The target is 5-carboxymethyl-2-hydroxymuconate isomerase from Chitinimonas.

Target sequence: MPHITLEYSDNLPDQPDFRALFAELHQALVSLGDVQVNDIKSRAIKLTDWYAGDGNPRHAFVHLKLYFINRRTDEFKRRALAVMQPIVAAHYATSLNERDCQLCFELVDIQGDYYAKIVSN

Starting nanobody (VHH), numbered sequentially rather than by an antibody scheme: EVQLLESGGGEVQPGGSLRLSCAASGFTLSDYWMSWYRQAPGKQREWVSIILGTGYTLYAESVKGRFTISRDNAKNTLYLQMSSLRAEDTAVYYCARYGPGKDVFKPSYYDYWGQGTLVTVKP

Predicted structure:
């Protein structure tokens, strides 16, 4: 734990190098302290069936969900949301300029008693 | 008392260069995320660049490759090196300290601002 899920509409002109994007996000999260790089798992999901607002084809979106076990301070959570924004915005700069694009960021608390992980030897 | 003081603005020709400085006092610059903003006549303040506590830097697309944010921790000073300047870069430039918030692109999440330094790029 943590986990990142990045969902995006399939009409965005940007095609990020997701390995680079996630590596930058992982480094930014580690920079906040008390985050181990090898615990973070990230994935991108292209959406082919979606609808935004009033259906105007210029509407586009990216939704990033960051999952943490609920033991962090409110300040840590706010900084985690803030540090990811300029990184993702840089990778979607053309989309922000050429579409009616929204980049949405959400932190999701996970109850630690209901999360389990098995690590290989 | 926290203070931010910008300097280094002036008139330049298109294609020219300037280095802006932001002297910080009352806090340690490297403990905070610091941004440059600019405000052209008749427009709202626009985010230009940020340097995070770790030294990681990011730029608005309109300035990427032309501007470089940096800091000198020994002098407690933030810099913006501007090159390949264009008429649309004409603005008052501000440095700002990021407060604890959730959006680096909103001026309301910055708790201290400098007075600004004017950069004029002649058409």
């Amino acid at each position: 734990m943590p986990h990142i899920t990045l969902e995006y509409s399939d009409n965005l002109p940007d095609q990020p190098d997701f390995r680079a994007l996630f590596a930058e996000l992982h480094q930014a999260l580690v920079s906040l302290g008390d985050v181990q790089v090898n615990d973070i798992k990230s994935r991108a999901i292209k959406l082919t069936d979606w609808y935004a607002g009033d259906g105007n084809p210029r509407h586009a979106f990216v939704h990033l969900k960051l999952y943490f076990i609920n033991r962090r301070t409110d300040e840590f959570k706010r900084r985690a949301l803030a540090v990811m924004q300029p990184i993702v915005a840089a990778h979607y700069a053309t989309s922000l300029n050429e579409r009616d694009c929204q980049l949405c960021f959400e932190l999701v608390d996970i109850q630690g008693d209901y999360y389990a992980k098995i690590v290989s030897n | 008392e926290v203070q931010l003081l910008e300097s280094g603005g002036g008139e330049v020709q298109p294609g020219g260069s300037l280095r802006l400085s932001c002297a910080a006092s009352g806090f340690t610059l490297s403990d905070y995320w610091m941004s440059w903003y600019r405000q052209a006549p008749g427009k709202q303040r626009e985010w230009v660049s940020i340097i995070l506590g770790t030294g990681y830097t990011l730029y608005a697309e309109s300035v990427k490759g032309r501007f470089t944010i940096s800091r000198d921790n020994a002098k407690n000073t933030l810099y913006l090196q501007m090159s390949s300047l264009r008429a649309e870069d004409t603005a008052v430039y501000y440095c700002a300290r990021y407060g604890p918030g959730k959006d680096v692109f909103k001026p309301s999440y910055y708790d201290y601002w400098g007075q600004g330094t004017l950069v004029t790029v002649k058409p």

All structures and binding outcomes here are computed predictions, and none rests on an experiment.

## Candidate 1: T to L at position 54

It seems from the prediction that T to L at position 54, in the binder's CDR2, is unfavorable to binding. T54 rests against target S31, whereas the leucine variant has no reliable placement on the target. Leucine is larger and lacks a hydroxyl, and either property could suit this spot poorly. The starting design remains the incumbent, the design to beat.

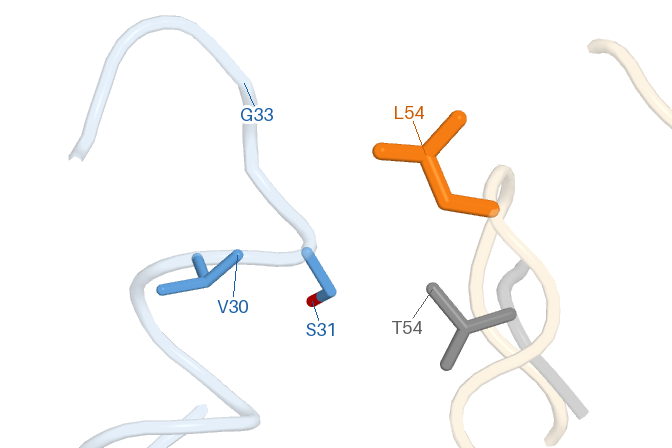
T to L at position 54 near target V30, S31 and G33, with the old side chain gray, the new one orange and target residues blue. These views use one predicted model apiece and draw its polar contacts as dashes; the description keeps to bonds found in a majority of the models.

## Candidate 2: Y to P at position 98

Upon swapping Y to P at position 98, in CDR3, the complex is predicted to form less readily. Y98 only grazes target A82, and the proline variant's position is uncertain. So light a contact hardly explains the result; the tyrosine may instead help support the loop.

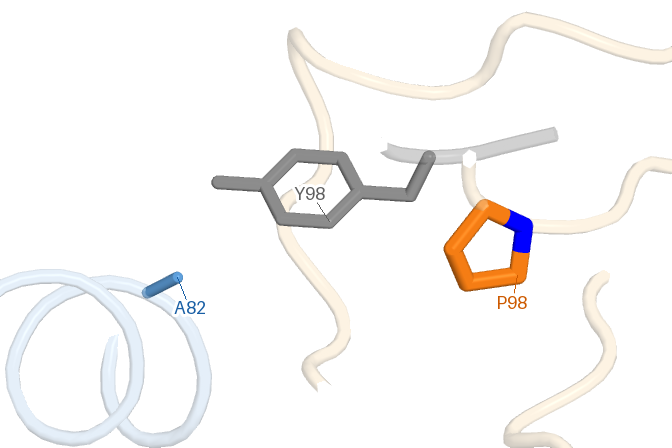
Y to P at position 98, with target A82.

## Candidate 3: Y to Q at position 98

For Y to Q at position 98, the computed effect on binding is unfavorable. Again no dependable complex emerges. Glutamine does not restrict the backbone as proline does, so the likelier common cause is loss of the aromatic ring. The incumbent keeps Y98.

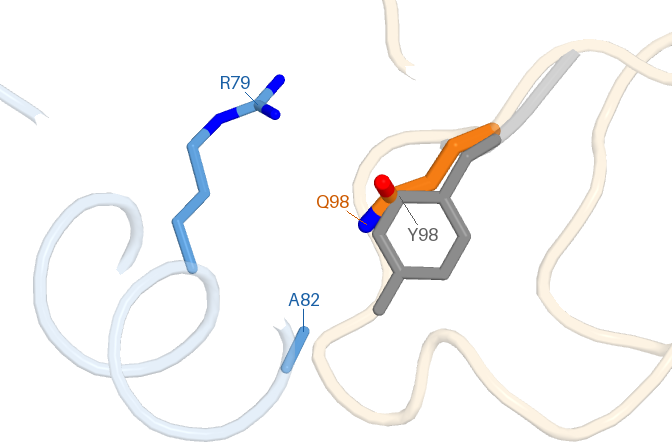
Y to Q at position 98, overlaid on the incumbent's pose, with target R79 and A82.

## Candidate 4: L to I at position 58

With L to I at position 58 in place, the binder's hold on the target is expected to tighten. Both side chains at this CDR2 site lie against target P86 and I87, but binder Y56 now gains a hydrogen bond to the backbone of target E24. Isoleucine branches closer to the backbone, which may seat the loop differently on this nonpolar patch. The candidate becomes the incumbent.

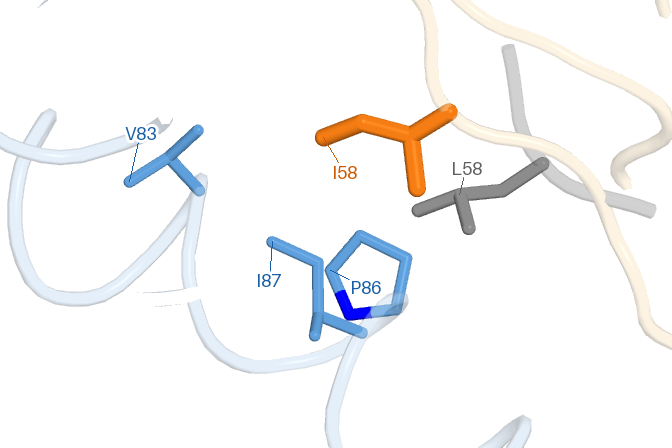
L to I at position 58, with target V83, P86 and I87.

## Candidate 5: G to Y at position 101

With G to Y at position 101, in CDR3, the nanobody is predicted to bind far less avidly. G101 skims target R78, R79 and A82, and the tyrosine variant cannot be placed with confidence. Glycine permits close approach and unusual backbone angles, either of which the loop may need beside this helix.

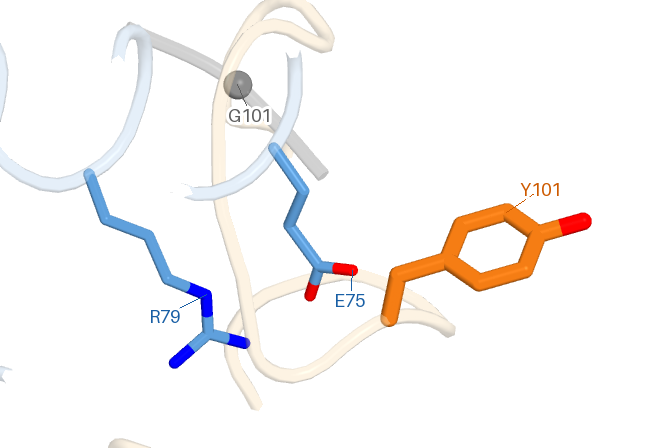
G to Y at position 101, overlaid on the incumbent's pose, with target E75 and R79.

## Candidate 6: G to E at position 53

With G to E at position 53, in CDR2, modelled binding comes out about equal to the incumbent's. Neither residue makes lasting contact with the target. Elsewhere, binder W33 picks up packing against target A82 while binder T54 loses touch with target S31, changes that may offset each other. The swap is not carried forward.

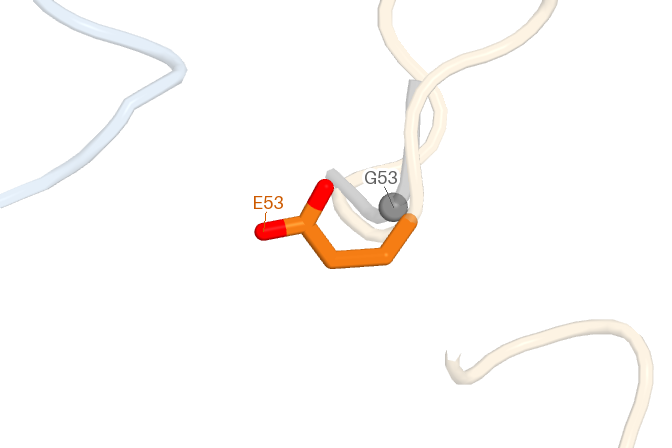
G to E at position 53, with no target residue near enough to draw.

## Candidate 7: F to Q at position 105

Placed in the incumbent, F to Q at position 105 appears highly unfavorable to predicted binding. In CDR3, F105 lays its ring against target Q85, P86 and A89, while the glutamine variant yields no trustworthy arrangement. A flexible, polar amide is probably a poor substitute for a flat ring on this largely nonpolar stretch of helix.

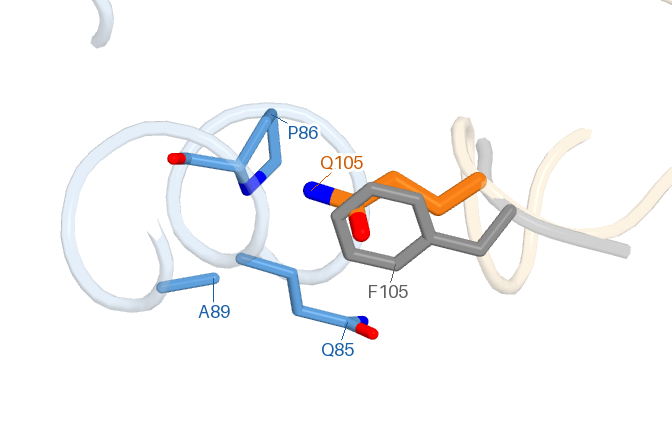
F to Q at position 105, overlaid on the incumbent's pose, with target Q85, P86 and A89.

## Candidate 8: Y to D at position 56

Upon swapping Y to D at position 56, in CDR2, the modelled complex forms much less readily. Y56 hydrogen-bonds to the backbone of target E24 and covers target Q27, A28 and S31. The aspartate variant has no well-defined placement. Its side chain is probably too short to span that surface, and its negative charge may be unwelcome near E24.

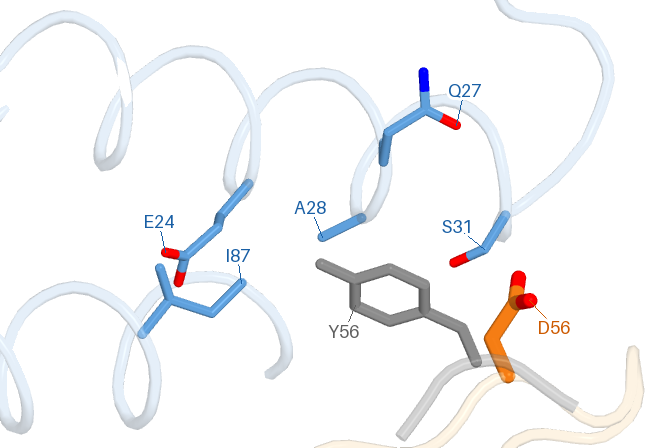
Y to D at position 56, with target E24, Q27, A28, S31 and I87.

## Candidate 9: T to Q at position 54

The predicted effect of T to Q at position 54 on binding is unfavorable. Glutamine meets target S31 just as threonine does, so the contacts leave the difference unexplained. Because polar glutamine and nonpolar leucine both fall short, size is a more plausible cause than polarity.

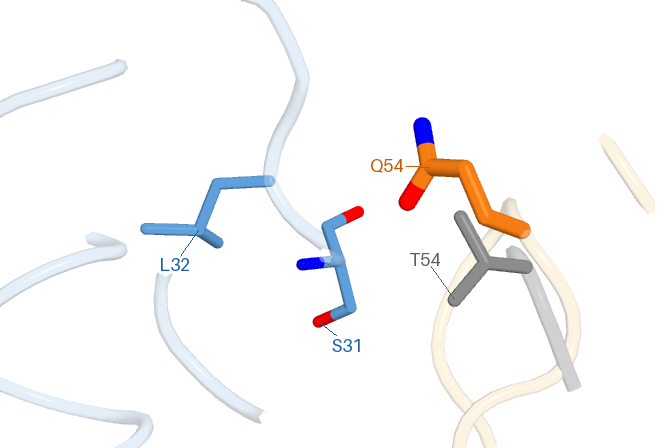
T to Q at position 54, with target S31 and L32.

## Candidate 10: F to S at position 105

Once F to S at position 105 is present, the binder's hold is expected to loosen greatly. Serine is too small to cover target Q85, P86 and A89 as the ring does, and the variant's binding geometry is unresolved. Together with the glutamine result, this suggests that the site needs substantial nonpolar surface.

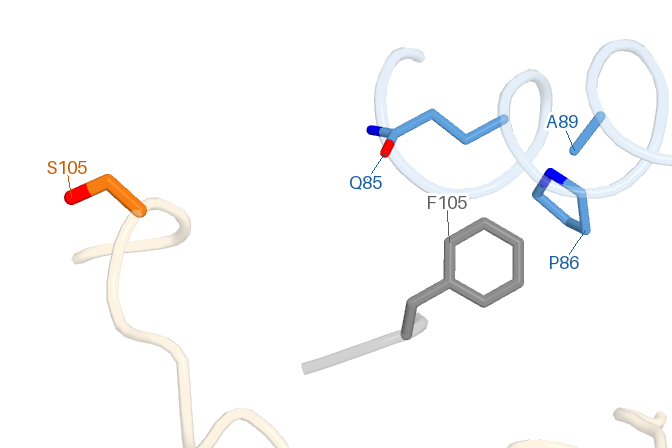
F to S at position 105, overlaid on the incumbent's pose, with target Q85, P86 and A89.

## Candidate 11: T to S at position 54

With T to S at position 54, the prediction is that the nanobody binds more avidly. Serine preserves the contact with target S31, and no new interaction accounts for the gain. It keeps threonine's hydroxyl while shedding a methyl group, which fits a preference for small side chains here. This candidate, carrying S54 and I58, becomes the incumbent.

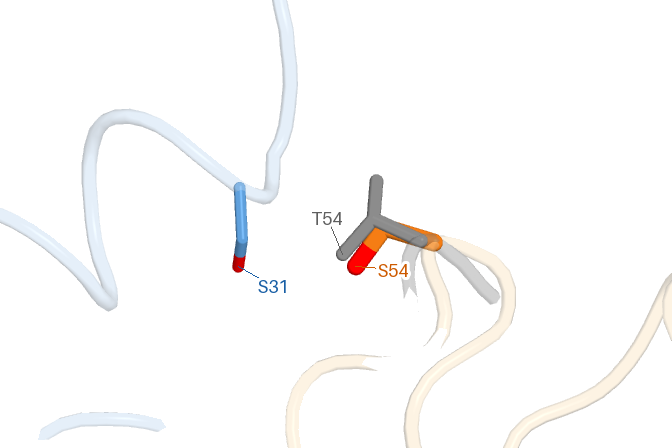
T to S at position 54, with target S31.

## Candidate 12: F to Q at position 105

With F to Q at position 105, now alongside S54, computed binding comes out far weaker than the incumbent's. The ring that covers target Q85, P86 and A89 is gone, and no credible complex results. The serine in CDR2 evidently cannot make up for this loss in CDR3.

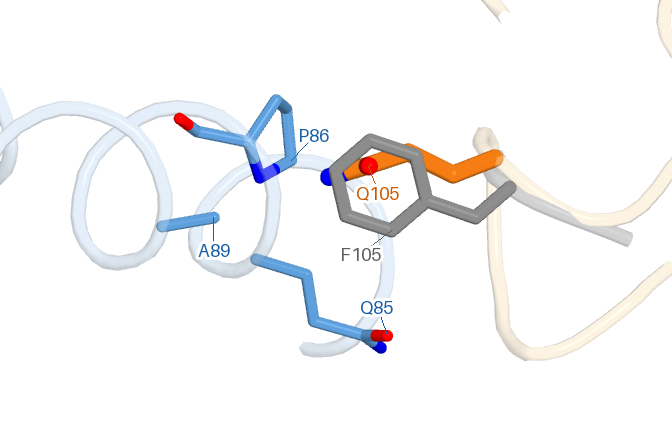
F to Q at position 105, superimposed on the incumbent's pose beside target Q85, P86 and A89.

## Candidate 13: P to E at position 100

It seems that P to E at position 100, in CDR3, is favorable to predicted binding. P100 has no consistent target contact, whereas E100 forms a salt bridge with target R78. The carboxylate also sits near the like charge of target E75, but the attraction apparently outweighs that repulsion. Removing proline may also let the loop adjust. E100 joins S54 and I58 in the new incumbent.

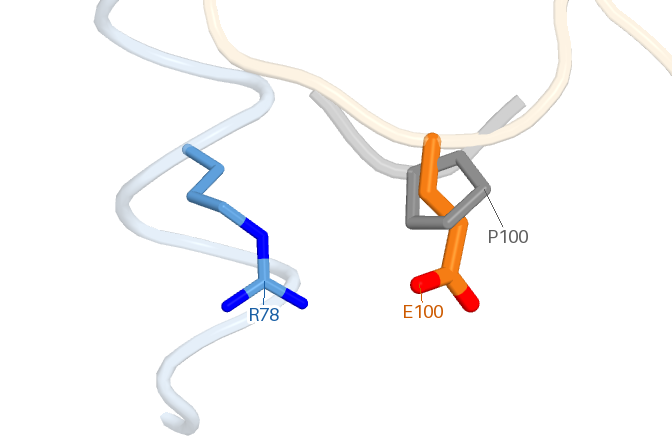
P to E at position 100, with target R78.

## Candidate 14: F to Q at position 105

Upon swapping F to Q at position 105 with E100 present, the complex is predicted to form far less readily. The incumbent still presses F105 against target Q85, P86 and A89, and without the ring its placement is again uncertain. Charge pairing elsewhere in the loop appears to be no replacement for this packing.

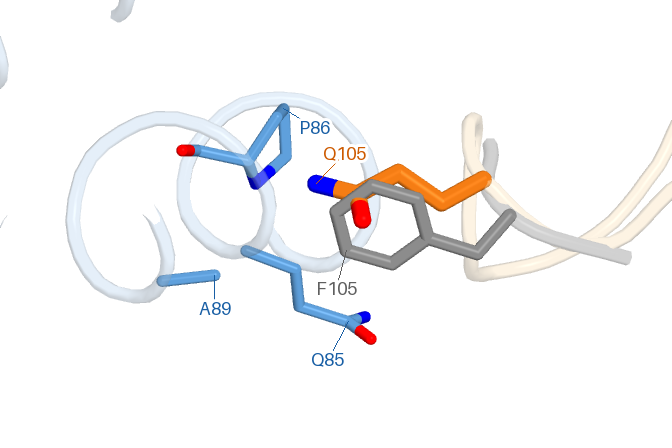
F to Q at position 105, laid over the incumbent's pose near target Q85, P86 and A89.

## Candidate 15: K to I at position 102

For K to I at position 102, in CDR3, the computed effect on binding is roughly nil. Both residues lean on target R78 and make a backbone hydrogen bond to target Q85, which does not require lysine's side chain. Isoleucine also reaches target L81, and binder W33 gains contact with target A82, yet the extra packing brings no clear benefit. The incumbent keeps K102.

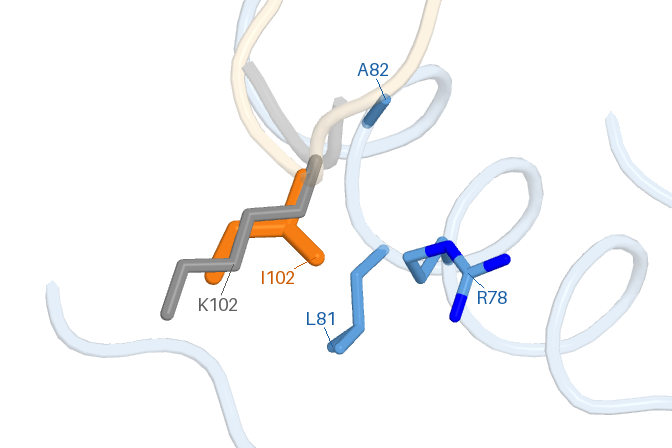
K to I at position 102, with target R78, L81 and A82.

## Candidate 16: G to D at position 101

Given G to D at position 101, the binder's hold is predicted to loosen sharply. Glycine brushes target R78, R79 and A82; aspartate brushes only R78 and A82, while binder E100 gains a salt bridge with target R79. These contacts do not explain so large a drop. Since tyrosine also fares badly, the loop probably depends on glycine's small size or backbone freedom.

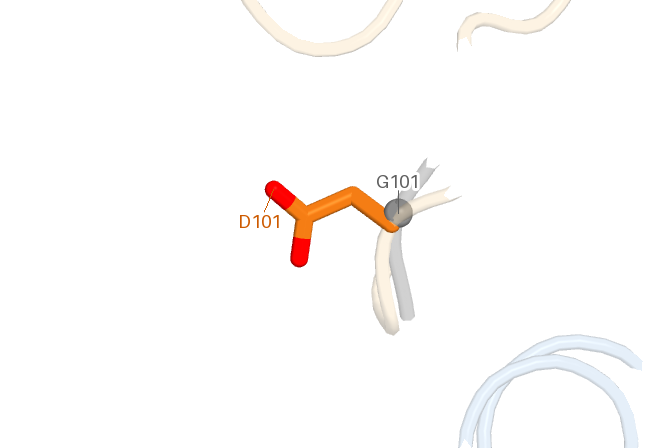
G to D at position 101, with no target residue near enough to draw.

## Candidate 17: W to Y at position 33

With W to Y at position 33, in CDR1, the nanobody is expected to bind much less avidly. W33 sits against target L32 and R79, bridging helical segments far apart in sequence. The tyrosine variant has no reliable pose. Although still aromatic, its smaller ring may be unable to fill the space that tryptophan occupies.

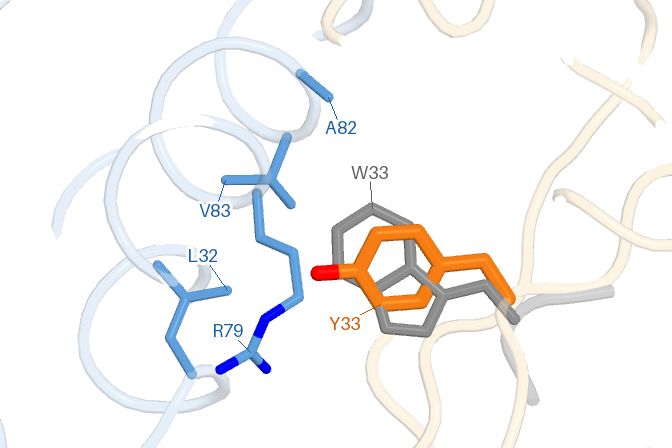
W to Y at position 33, with target L32, R79, A82 and V83.

## Candidate 18: S to Q at position 54

With S to Q at position 54, predicted binding comes out weaker than the incumbent's. Glutamine still touches target S31 and even adds a hydrogen bond to its backbone. The cost of accommodating a longer, more flexible side chain may exceed what that bond returns, consistent with the other swaps here. S54 stays.

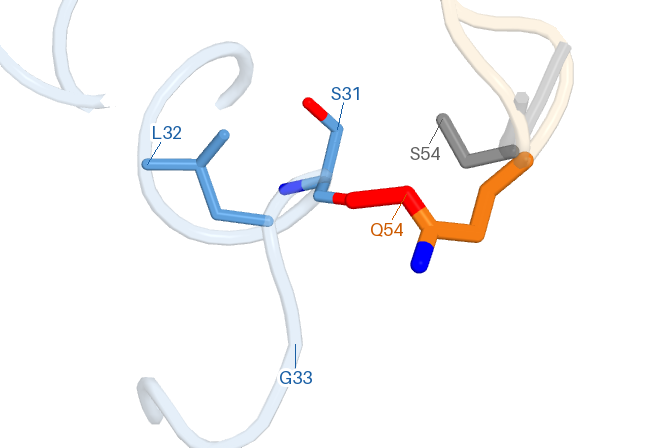
S to Q at position 54, with target S31, L32 and G33.

## The resulting design

The best design overall is candidate 13, which combines T to S at position 54, L to I at position 58 and P to E at position 100. Its predicted binding is far better than the starting design's, and its interface is modelled with moderate confidence.

Final sequence: EVQLLESGGGEVQPGGSLRLSCAASGFTLSDYWMSWYRQAPGKQREWVSIILGSGYTIYAESVKGRFTISRDNAKNTLYLQMSSLRAEDTAVYYCARYGEGKDVFKPSYYDYWGQGTLVTVKP

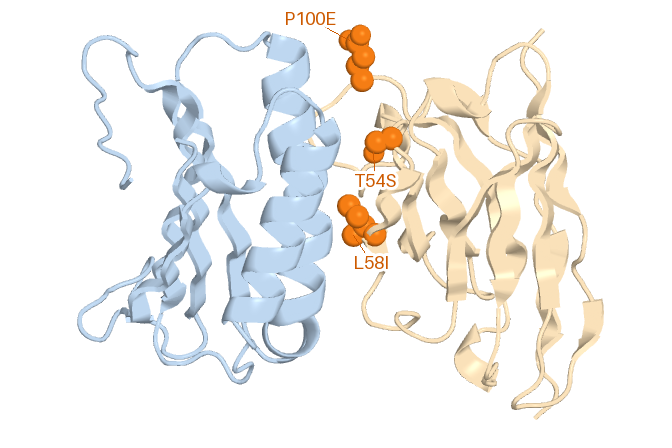
The whole final complex, with the target pale blue, the binder pale orange and side chains that differ from the start as orange spheres.

The predictions favor a binder that covers this target's helices with aromatic side chains: W33 against target L32 and R79, Y56 along the target stretch from E24 to S31, and F105 over target Q85, P86 and A89. Nonpolar packing converges on target P86, which also meets binder W47, I58 and V104. At position 58, isoleucine is preferred to leucine.

Around these anchors, the predictions favor a small serine at binder position 54 and a glutamate at 100 to pair with target R78. Binder K64 pairs with target E24, and binder E61 lies against target A90 and A93, although these framework residues, like W47 and V104, are untested by any swap. Binder positions 53 and 102 each tolerate the one alternative tried.

The swaps to avoid, by the same predictions, are polar replacements for F105, aspartate for Y56, tyrosine for W33 and longer side chains at 54. Binder Y98 and especially G101 are also best retained, even though they scarcely touch the target.